# Fitting an antibody Fv to methionine–tRNA ligase

This site on methionine–tRNA ligase poses a problem of mixed chemistry. Long, charged side chains lie among aromatic and aliphatic ones, so a binder must cover the nonpolar surface while supplying partners for the polar groups it shields from water.

Target sequence: MNNLQKNLTVSDFFKANINCGTIKKIEDFPEARNPSYKIWVDFGKELGIKQTAAQLTRVYSKNDLLGKQILAVTNFSSKRIAGFKSEFLTLGLDSDEGVVILQPERKVENGTRVY

Starting Fv: VH: EVKLHQSGAELVNPGASVKISCKAPGYTFTHNEIEWVKQRPGHGLEWIGEIIMGSGTTNYNEKFKDKATFTADTSSNTAYMQLSSLTSDDSAVYYCAKESFRYWGQGTTVTVSS VL: DIELTQSPSSMYASLGERVTITCKASQDIKKILNWFQQKPGKSPKTLIYHASKLHDGVPSRFSGSGSGQDYSLIISSLEFEDMGIYYCLQNWDDPLTFGGGTKLELK

Folding the sequences together gives this model.
């Protein structure tokens, strides 16, 4: 159980790189411990296309997600999950139906940083 | 069929550096990890590390972190491994591999002279 | 590091014989294991991935099985072209590691 942090600084917030990207490819990931998709996301020219495992199988079909913009933390070290390298953390919210992704309210350029 | 083409054999002096290339046919933005592997005569296979070409993300075996440096050029669909401060222990055949080792390059022999 | 122990380190077998090569991992690797064949002077060639899935173009006499820590590569009826060294690889956790190899020679 974590208590809420106090006295967060602007500097602390910007330690996380939170960027917008567009989902370009999705595959099933049956080897994953938790039900997941493999996704490839275009974060623009500077960051490129990054890949991750994301637990989005309850709310979304693959067709639902293809082409959607998401928000992600892009500056974690990569992690191997069942043979697959995960390069970012997809931002989401819990709901009664499962994890719902965060998106910009309207389309923005891939790679745009959250502030 | 995926064919990985590596640069040719190298004969180099101790203390020098060498850069090995690994060219894949056609770029894809999926499944584009390039793995690097060392094989010494009479020894087994050692994983050096990997690069994800689309993002440039690298991941090194700690044993090779100060020895190897990975780069990639997506426009030519070519990955590179630079080996620095060469010693006789670095004399080996070096392989690249793709798609979780499903496809392998032909190998590049590096010989560090005495 | 996850250690992979292959057995035997070398063996002789006759044409048509069933050959079994084993790979034991120091911990559960959840079937994230590959098998390769390497002939003298050649690069490794992938035979099996995810412990039991046959790579495209690999003859059906090759198969793989296992789970947890214990894995096997099976050649149902040995052919002359199957001579070489066989390696296992785990892709479950960093650093990726190979088994020590099994040299298969014609009796």
């Amino acid at each position: 159980m974590n208590n809420l942090q106090k006295n967060l600084t602007v500097s602390d917030f910007f330690k996380a790189n939170i960027n917008c990207g567009t989902i370009k490819k999705i595959e099933d990931f049956p080897e994953a411990r938790n039900p997941s998709y493999k996704i490839w996301v275009d974060f623009g020219k500077e960051l490129g296309i990054k890949q991750t495992a994301a637990q989005l199988t309850r709310v979304y079909s693959k067709n639902d997600l293809l082409g959607k913009q998401i928000l992600a933390v892009t500056n974690f070290s990569s992690k191997r999950i069942a043979g697959f390298k995960s390069e970012f953390l997809t931002l989401g919210l819990d709901s009664d139906e499962g994890v719902v992704i965060l998106q910009p309210e309207r389309k923005v350029e891939n790679g745009t940083r959250v502030y | 069929e995926v064919k990985l083409h590596q640069s040719g054999a190298e004969l180099v002096n101790p203390g020098a550096s060498v850069k090995i290339s690994c060219k894949a046919p056609g770029y894809t933005f999926t499944h584009n990890e390039i793995e690097w592997v060392k094989q010494r005569p009479g020894h087994g296979l050692e994983w050096i590390g990997e690069i994800i070409m689309g993002s440039g993300t690298t991941n090194y075996n700690e044993k090779f972190k100060d020895k190897a440096t990975f780069t990639a050029d997506t426009s030519s669909n070519t990955a590179y491994m630079q080996l620095s401060s060469l010693t006789s222990d670095d004399s080996a055949v070096y392989y690249c591999a793709k798609e979780s080792f499903r496809y392998w390059g032909q190998g590049t022999t590096v010989t560090v002279s005495s | 590091d996850i250690e992979l122990t292959q057995s035997p380190s070398s063996m002789y077998a006759s044409l048509g014989e069933r050959v079994t090569i084993t790979c034991k991992a120091s911990q559960d690797i959840k079937k994230i294991l590959n098998w390769f064949q390497q002939k003298p002077g050649k690069s490794p060639k992938t035979l099996i991935y995810h412990a039991s899935k046959l790579h495209d173009g690999v003859p059906s006499r090759f198969s793989g099985s296992g789970s947890g820590q214990d894995y096997s590569l099976i050649i149902s009826s040995l052919e002359f072209e199957d001579m070489g060294i066989y390696y296992c690889l785990q892709n479950w956790d960093d650093p990726l590691t190979f088994g020590g190899g099994t040299k298969l020679e014609l009796k």

All structures here are computed, and every change in binding is a model's estimate, not a measurement. Numbering is sequential along each chain. Binder residues are labelled VH or VL, and unlabelled residues belong to the target.

At the start, VH Phe29 lies against the strand residues Lys24, Lys25, Trp40 and Ile49, while VH Glu50 and VL Asp94 form salt bridges with Arg80 and Lys85. Each mutant is built on the working design, the best so far, and compared with it.

## 1. VH Thr57→Ala and VL Trp92→Tyr

Introducing these mutations is predicted to lower binding. In CDR-H2, VH Thr57 hydrogen-bonds to Glu87, which alanine, lacking a hydroxyl, cannot do. In CDR-L3, VL Trp92 rests on Ala82, whereas the smaller tyrosine only grazes Arg80. Either loss could be responsible, and the starting design stays.

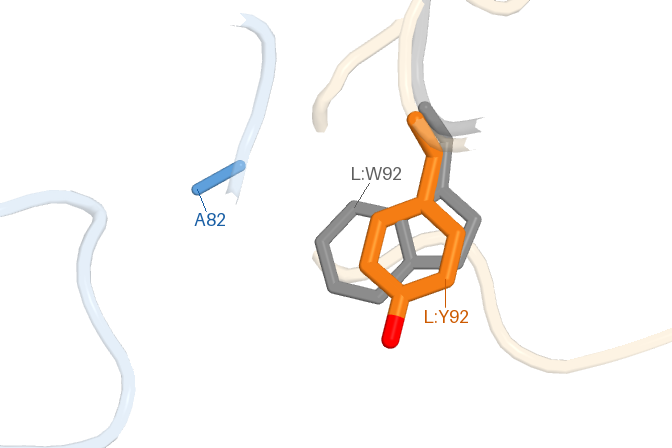
VL Trp92→Tyr beside Ala82, with the old side chain gray, the new one orange and target residues blue. In every panel, a dashed line is a polar contact in that particular model; only those that persist from model to model count as bonds in the text.

## 2. VH Glu33→Pro and VH Gly54→Tyr

With this pair, predicted binding deteriorates sharply. VH Glu33 in CDR-H1 had hydrogen-bonded to Gln51, and VH Gly54 in CDR-H2 had skimmed Gly48 and Ile49. The mutant cannot be placed reliably on the target, so its contacts are unknown. Adding proline or removing glycine may distort a loop.

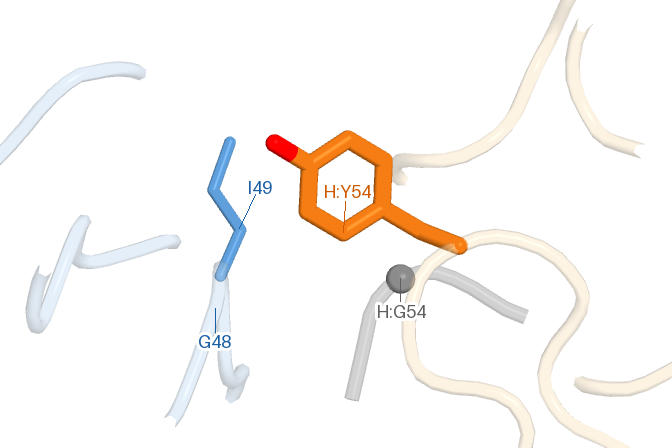
VH Gly54→Tyr with Gly48 and Ile49.

## 3. VH Ser55→Tyr and VH Thr57→Ser

Adding these CDR-H2 mutations should make binding much weaker, according to the model. Both original residues hydrogen-bond to Glu87. The replacements still carry hydroxyls, but tyrosine holds its own much farther from the backbone. No dependable bound structure emerges to test that explanation.

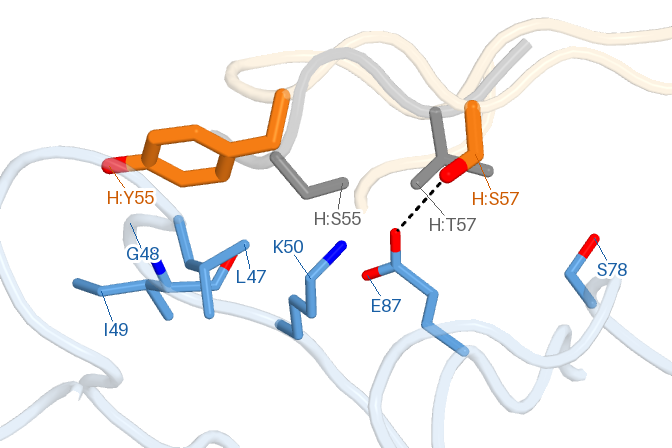
VH Ser55→Tyr and VH Thr57→Ser with Leu47, Gly48, Ile49, Lys50, Ser78 and Glu87.

## 4. VH Ile52→Gln

Introducing glutamine here is expected to lower binding greatly. VH Ile52 in CDR-H2 nestles against Gln51, Lys85 and Glu87. Glutamine keeps only the Glu87 contact, and the bond from VH Glu33 to Gln51 disappears. Although its neighbours are polar, this position seems to need a hydrophobic group against their carbon stems.

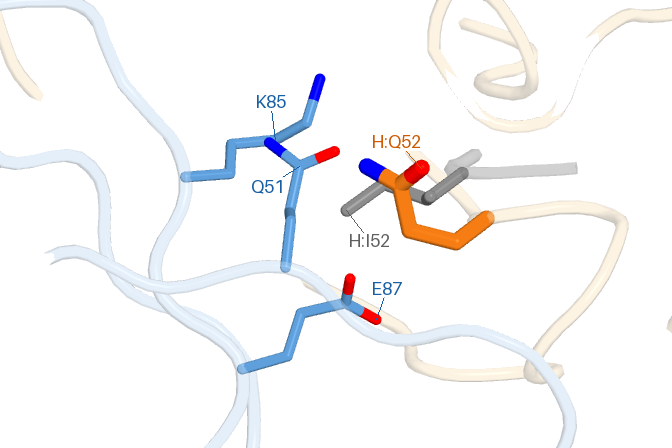
VH Ile52→Gln with Gln51, Lys85 and Glu87.

## 5. VH Ile52→Leu and VL Lys30→Asp

For this mutant, predicted binding improves. VH Leu52 preserves isoleucine's contacts. In CDR-L1, VL Lys30 had no stable partner, but aspartate forms a salt bridge with the loop residue Arg33, as VL Asp28 now does too. VH Gly54 gains a backbone hydrogen bond to Ile49, while VL Ile32 and VL His50 lose contact with Glu31.

The charge reversal is a plausible cause, though neither mutation is tested alone. Both enter the working design.

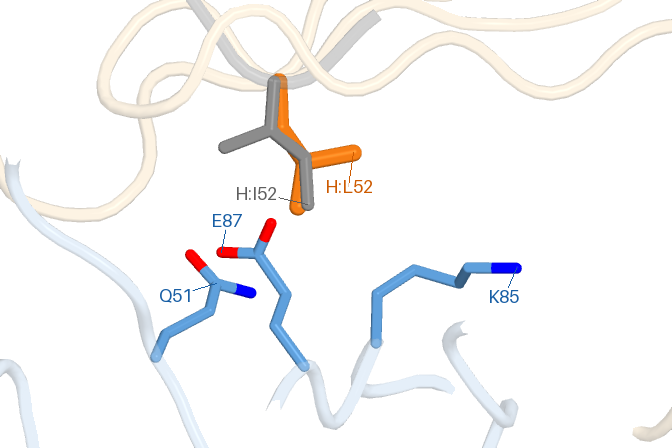
VH Ile52→Leu with Gln51, Lys85 and Glu87.

## 6. VH His31→Phe

Adding this CDR-H1 mutation should make modelled binding tighter. Histidine had hydrogen-bonded to Glu27 and leaned on it and on Trp40. Phenylalanine settles against Lys24, Lys25, Trp40 and Ile49, and its backbone hydrogen-bonds to Trp40. It takes over much of the surface that VH Phe29 had covered.

A nonpolar ring probably suits this patch of indole and aliphatic carbon better than an imidazole. The mutation is carried forward.

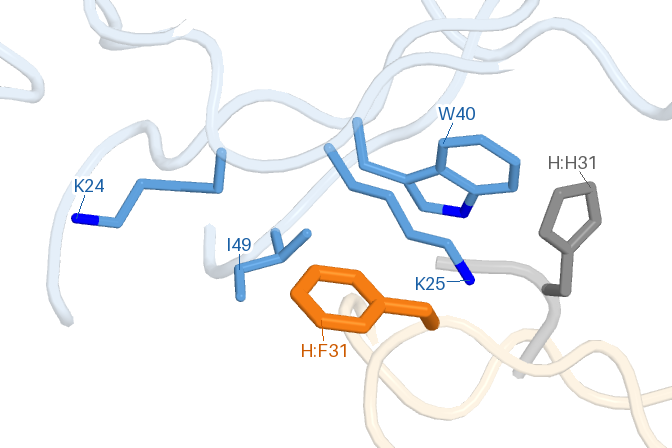
VH His31→Phe with Lys24, Lys25, Trp40 and Ile49, the old binder overlaid on the new pose.

## 7. VH Gly54→Val

Introducing valine is predicted to lower binding steeply. Glycine's backbone hydrogen bond to Ile49 gives way to simple packing, while VH Phe31 loses Lys24 and VH Glu33 loses Gln51. This part of CDR-H2 may need glycine's small size or unusual backbone freedom to approach the target strand.

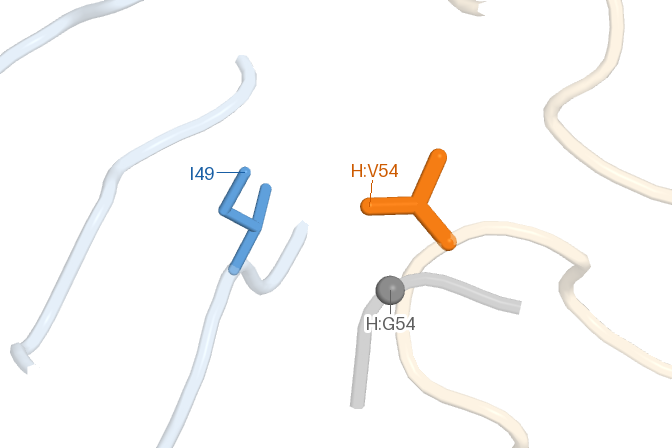
VH Gly54→Val with Ile49.

## 8. VL Ile32→Leu and VL Tyr49→Phe

With these mutations, predicted binding persists essentially unchanged. In CDR-L1, leucine retains isoleucine's contact with Ala82 but not with Glu31. Framework position VL 49 merely brushes Glu31 with either ring. VL Asn91 loses hydrogen bonds to Arg80 and the Gly83 backbone, at little apparent cost. The working design stands.

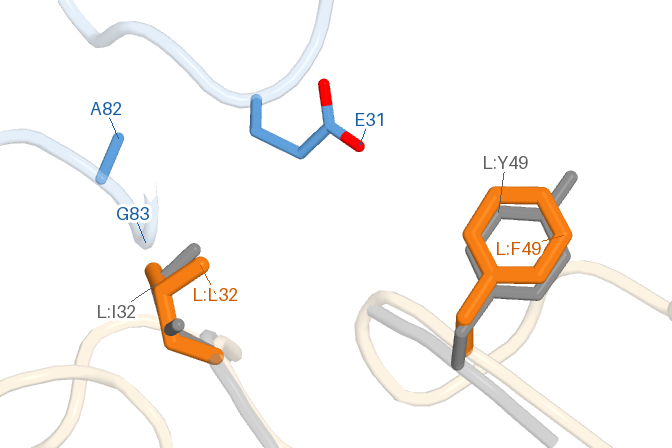
VL Ile32→Leu and VL Tyr49→Phe with Glu31, Ala82 and Gly83.

## 9. VH Phe31→Ser and VH Gly54→Tyr

Adding this pair is expected to make binding far weaker. Serine gives up phenylalanine's packing and only skirts Trp40, Gln51 and Phe84. VH Tyr54 keeps the backbone bond to Ile49, so that bond alone is not enough. Losing the ring is a likely cost, but the tyrosine may contribute.

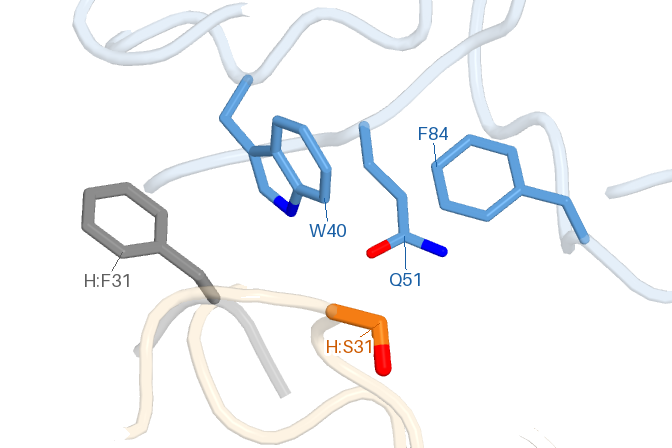
VH Phe31→Ser with Trp40, Gln51 and Phe84, the old binder overlaid on the new pose.

## 10. VH Gly54→Asp and VL Leu96→Gly

Introducing these mutations lowers computed binding substantially. VH Asp54 hydrogen-bonds to Trp40 and touches Ile49, but glycine's backbone bond is gone, as is the bond from VH Phe31 to Trp40. In CDR-L3, removing VL Leu96 takes away packing against Arg80. The new polar contact evidently cannot offset these combined losses.

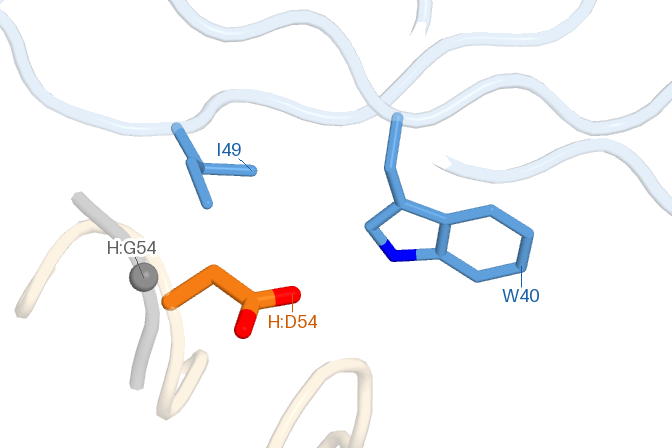
VH Gly54→Asp with Trp40 and Ile49.

## 11. VH Glu33→Thr and VL Asp94→His

For this combination, predicted binding deteriorates severely. VH Glu33 had hydrogen-bonded to Gln51 and the Lys85 backbone, whereas threonine scarcely reaches Gln51. In CDR-L3, histidine touches Arg80 and Lys85 and hydrogen-bonds to the former, but lacks aspartate's salt bridges. VH Glu50 also loses its bridge to Lys85. Poorer charge pairing could explain the drop, though the mutations are not separated.

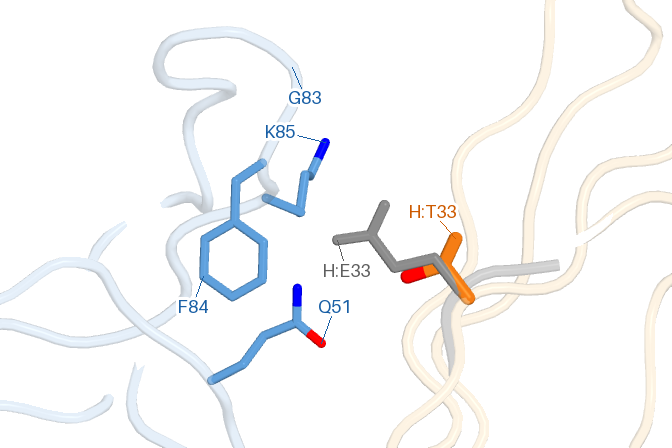
VH Glu33→Thr with Gln51, Gly83, Phe84 and Lys85.

## 12. VH Glu33→Gln and VL Leu96→Ile

Adding these mutations should make modelled binding little different. Glutamine preserves the hydrogen bonds to Gln51 and the Lys85 backbone and adds another to the Gly83 backbone. Isoleucine rests on Arg80 as leucine did. A negative charge at VH 33 thus appears dispensable, but neither mutation is adopted.

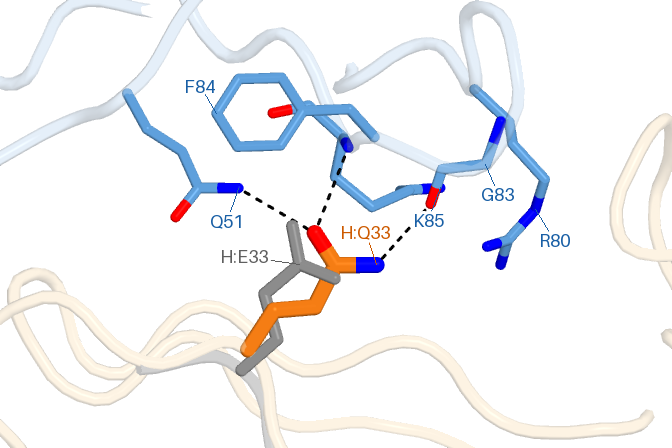
VH Glu33→Gln with Gln51, Arg80, Gly83, Phe84 and Lys85.

## 13. VH Asn59→Gln

Introducing the longer amide in CDR-H2 is predicted to leave binding intact. Asparagine lightly touches Arg80 and Lys85, and glutamine is just as loosely placed near Ser78 and Lys85. The extra methylene finds no firm partner, and asparagine stays.

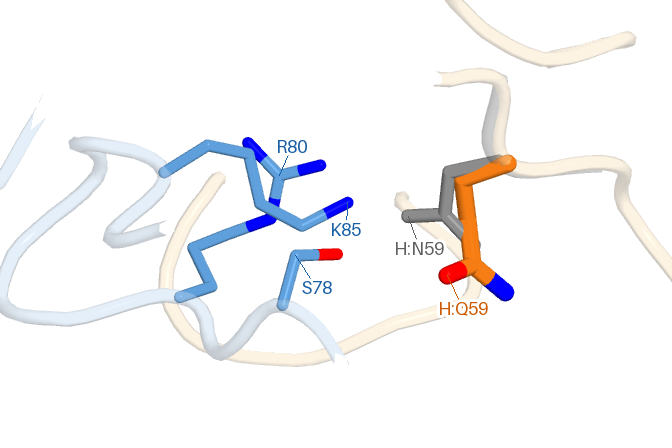
VH Asn59→Gln with Ser78, Arg80 and Lys85.

## 14. VL Tyr49→Val

With this framework mutation, computed binding remains about the same. Tyrosine only grazes Glu31, and valine makes no lasting contact. Together with the earlier phenylalanine, this suggests that the position contributes little to the interface. The working design keeps tyrosine.

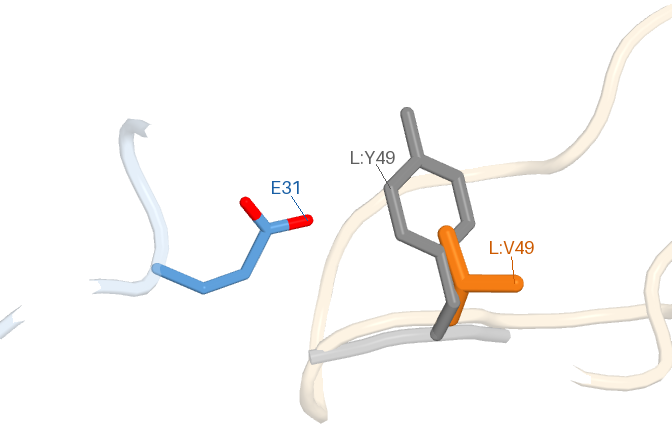
VL Tyr49→Val with Glu31.

## 15. VH Ser55→Arg and VL Ile32→Leu

Adding this pair is expected to make binding much weaker. VH Ser55 had bonded to Glu87 and, backbone to backbone, to Ile49. Arginine instead engages Leu47 and brings its positive charge close to Lys50, while VH Gly54 also lets go of Ile49. VL Leu32 again keeps only Ala82. Since that leucine was tolerated in mutant 8, arginine is the likelier cause.

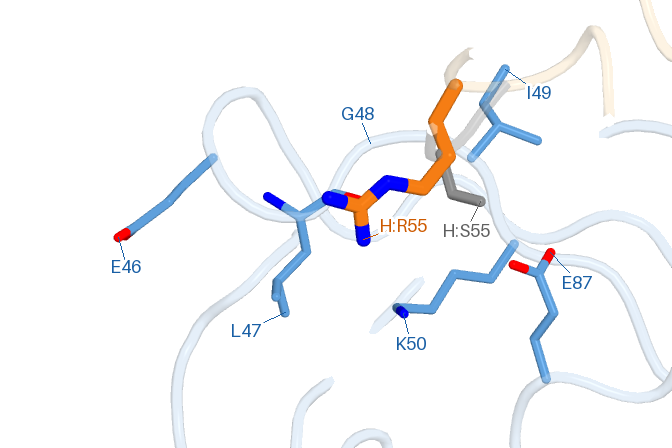
VH Ser55→Arg with Glu46, Leu47, Gly48, Ile49, Lys50 and Glu87.

## 16. VH Glu33→Val and VH Ser100→Glu

Introducing these mutations is predicted to raise binding. Valine surrenders glutamate's hydrogen bonds and sits only loosely by Gln51. In CDR-H3, VH Ser100 had just brushed Gly83, but glutamate forms a salt bridge with the strand residue Lys38. VL His50 also regains its hydrogen bond to Glu31.

The new charge pair may drive the gain, although neither mutation is isolated. Valine's acceptability also points to VL Asp94→His as the likelier problem in mutant 11. Both new mutations join the working design.

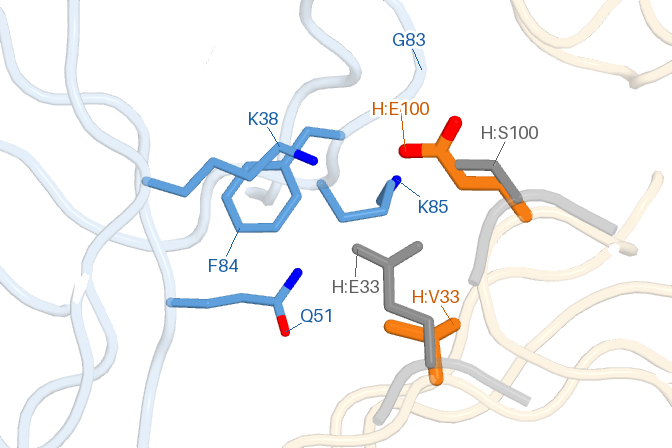
VH Glu33→Val and VH Ser100→Glu with Lys38, Gln51, Gly83, Phe84 and Lys85.

## 17. VH Thr30→Asn

For this CDR-H1 mutant, predicted binding holds roughly steady. Threonine lies against Ile49, while asparagine makes only glancing contact. That packing seems to matter little, perhaps because VH Phe31 also covers Ile49. Threonine is retained.

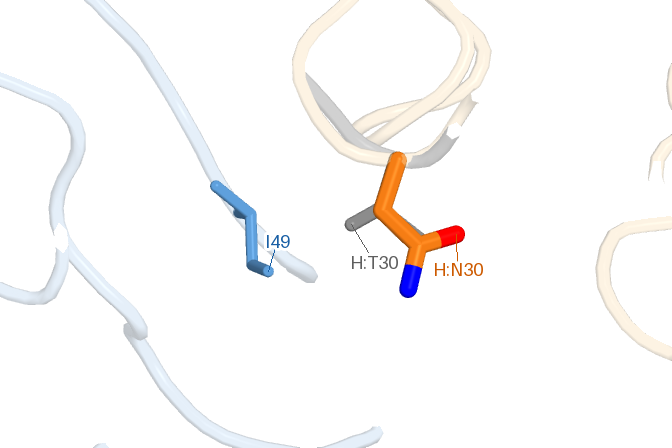
VH Thr30→Asn with Ile49.

## 18. VH Leu52→Thr and VL Trp92→Leu

Adding these mutations should make modelled binding weaker. Threonine hydrogen-bonds to Glu87 but abandons leucine's packing on Gln51 and Lys85, and VH Ser55 and VH Thr57 lose their own bonds to Glu87. VL Leu92 misses tryptophan's contact with Ala82 and hardly reaches Arg80. Both changes echo earlier setbacks, so either may be responsible, and neither is kept.

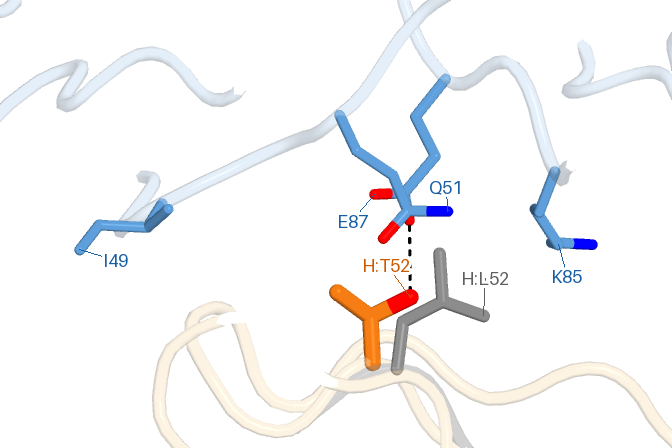
VH Leu52→Thr with Ile49, Gln51, Lys85 and Glu87.

## What this target wants from a binder

The best design overall is mutant 16, carrying VH His31→Phe, VH Glu33→Val, VH Ile52→Leu, VH Ser100→Glu and VL Lys30→Asp. Its interface is modelled with confidence, and it is predicted to bind far better than the starting Fv.

Final Fv: VH: EVKLHQSGAELVNPGASVKISCKAPGYTFTFNVIEWVKQRPGHGLEWIGEILMGSGTTNYNEKFKDKATFTADTSSNTAYMQLSSLTSDDSAVYYCAKEEFRYWGQGTTVTVSS VL: DIELTQSPSSMYASLGERVTITCKASQDIDKILNWFQQKPGKSPKTLIYHASKLHDGVPSRFSGSGSGQDYSLIISSLEFEDMGIYYCLQNWDDPLTFGGGTKLELK

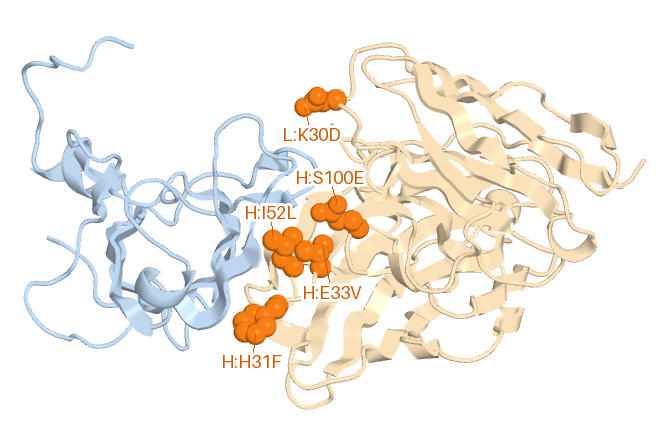
The final complex, with the target pale blue, the binder pale orange and side chains that differ from the start as orange spheres.

The predictions favor acidic side chains facing the target's basic ones: VH Glu50 and VL Asp94 at Arg80 and Lys85, VL Asp28 and VL Asp30 at Arg33, and VH Glu100 at Lys38. They also favor phenylalanine at VH 31 on the Trp40 patch, and leucine or isoleucine at VH 52. With less certainty, they support tryptophan at VL 92 against Ala82 and an aliphatic residue at VL 96 against Arg80.

In CDR-H2, the preferred arrangement is glycine at VH 54 beside the Ile49 backbone, with small hydroxyl residues at VH 55 and VH 57 for Glu87. VH 30, VH 59 and VL 49 tolerate the substitutions tried, and VH 33 can do without its charge.

The models argue against replacing VH Gly54, making VH 52 polar, placing a bulky or positive residue at VH 55, or removing the acids that meet Arg80 and Lys85.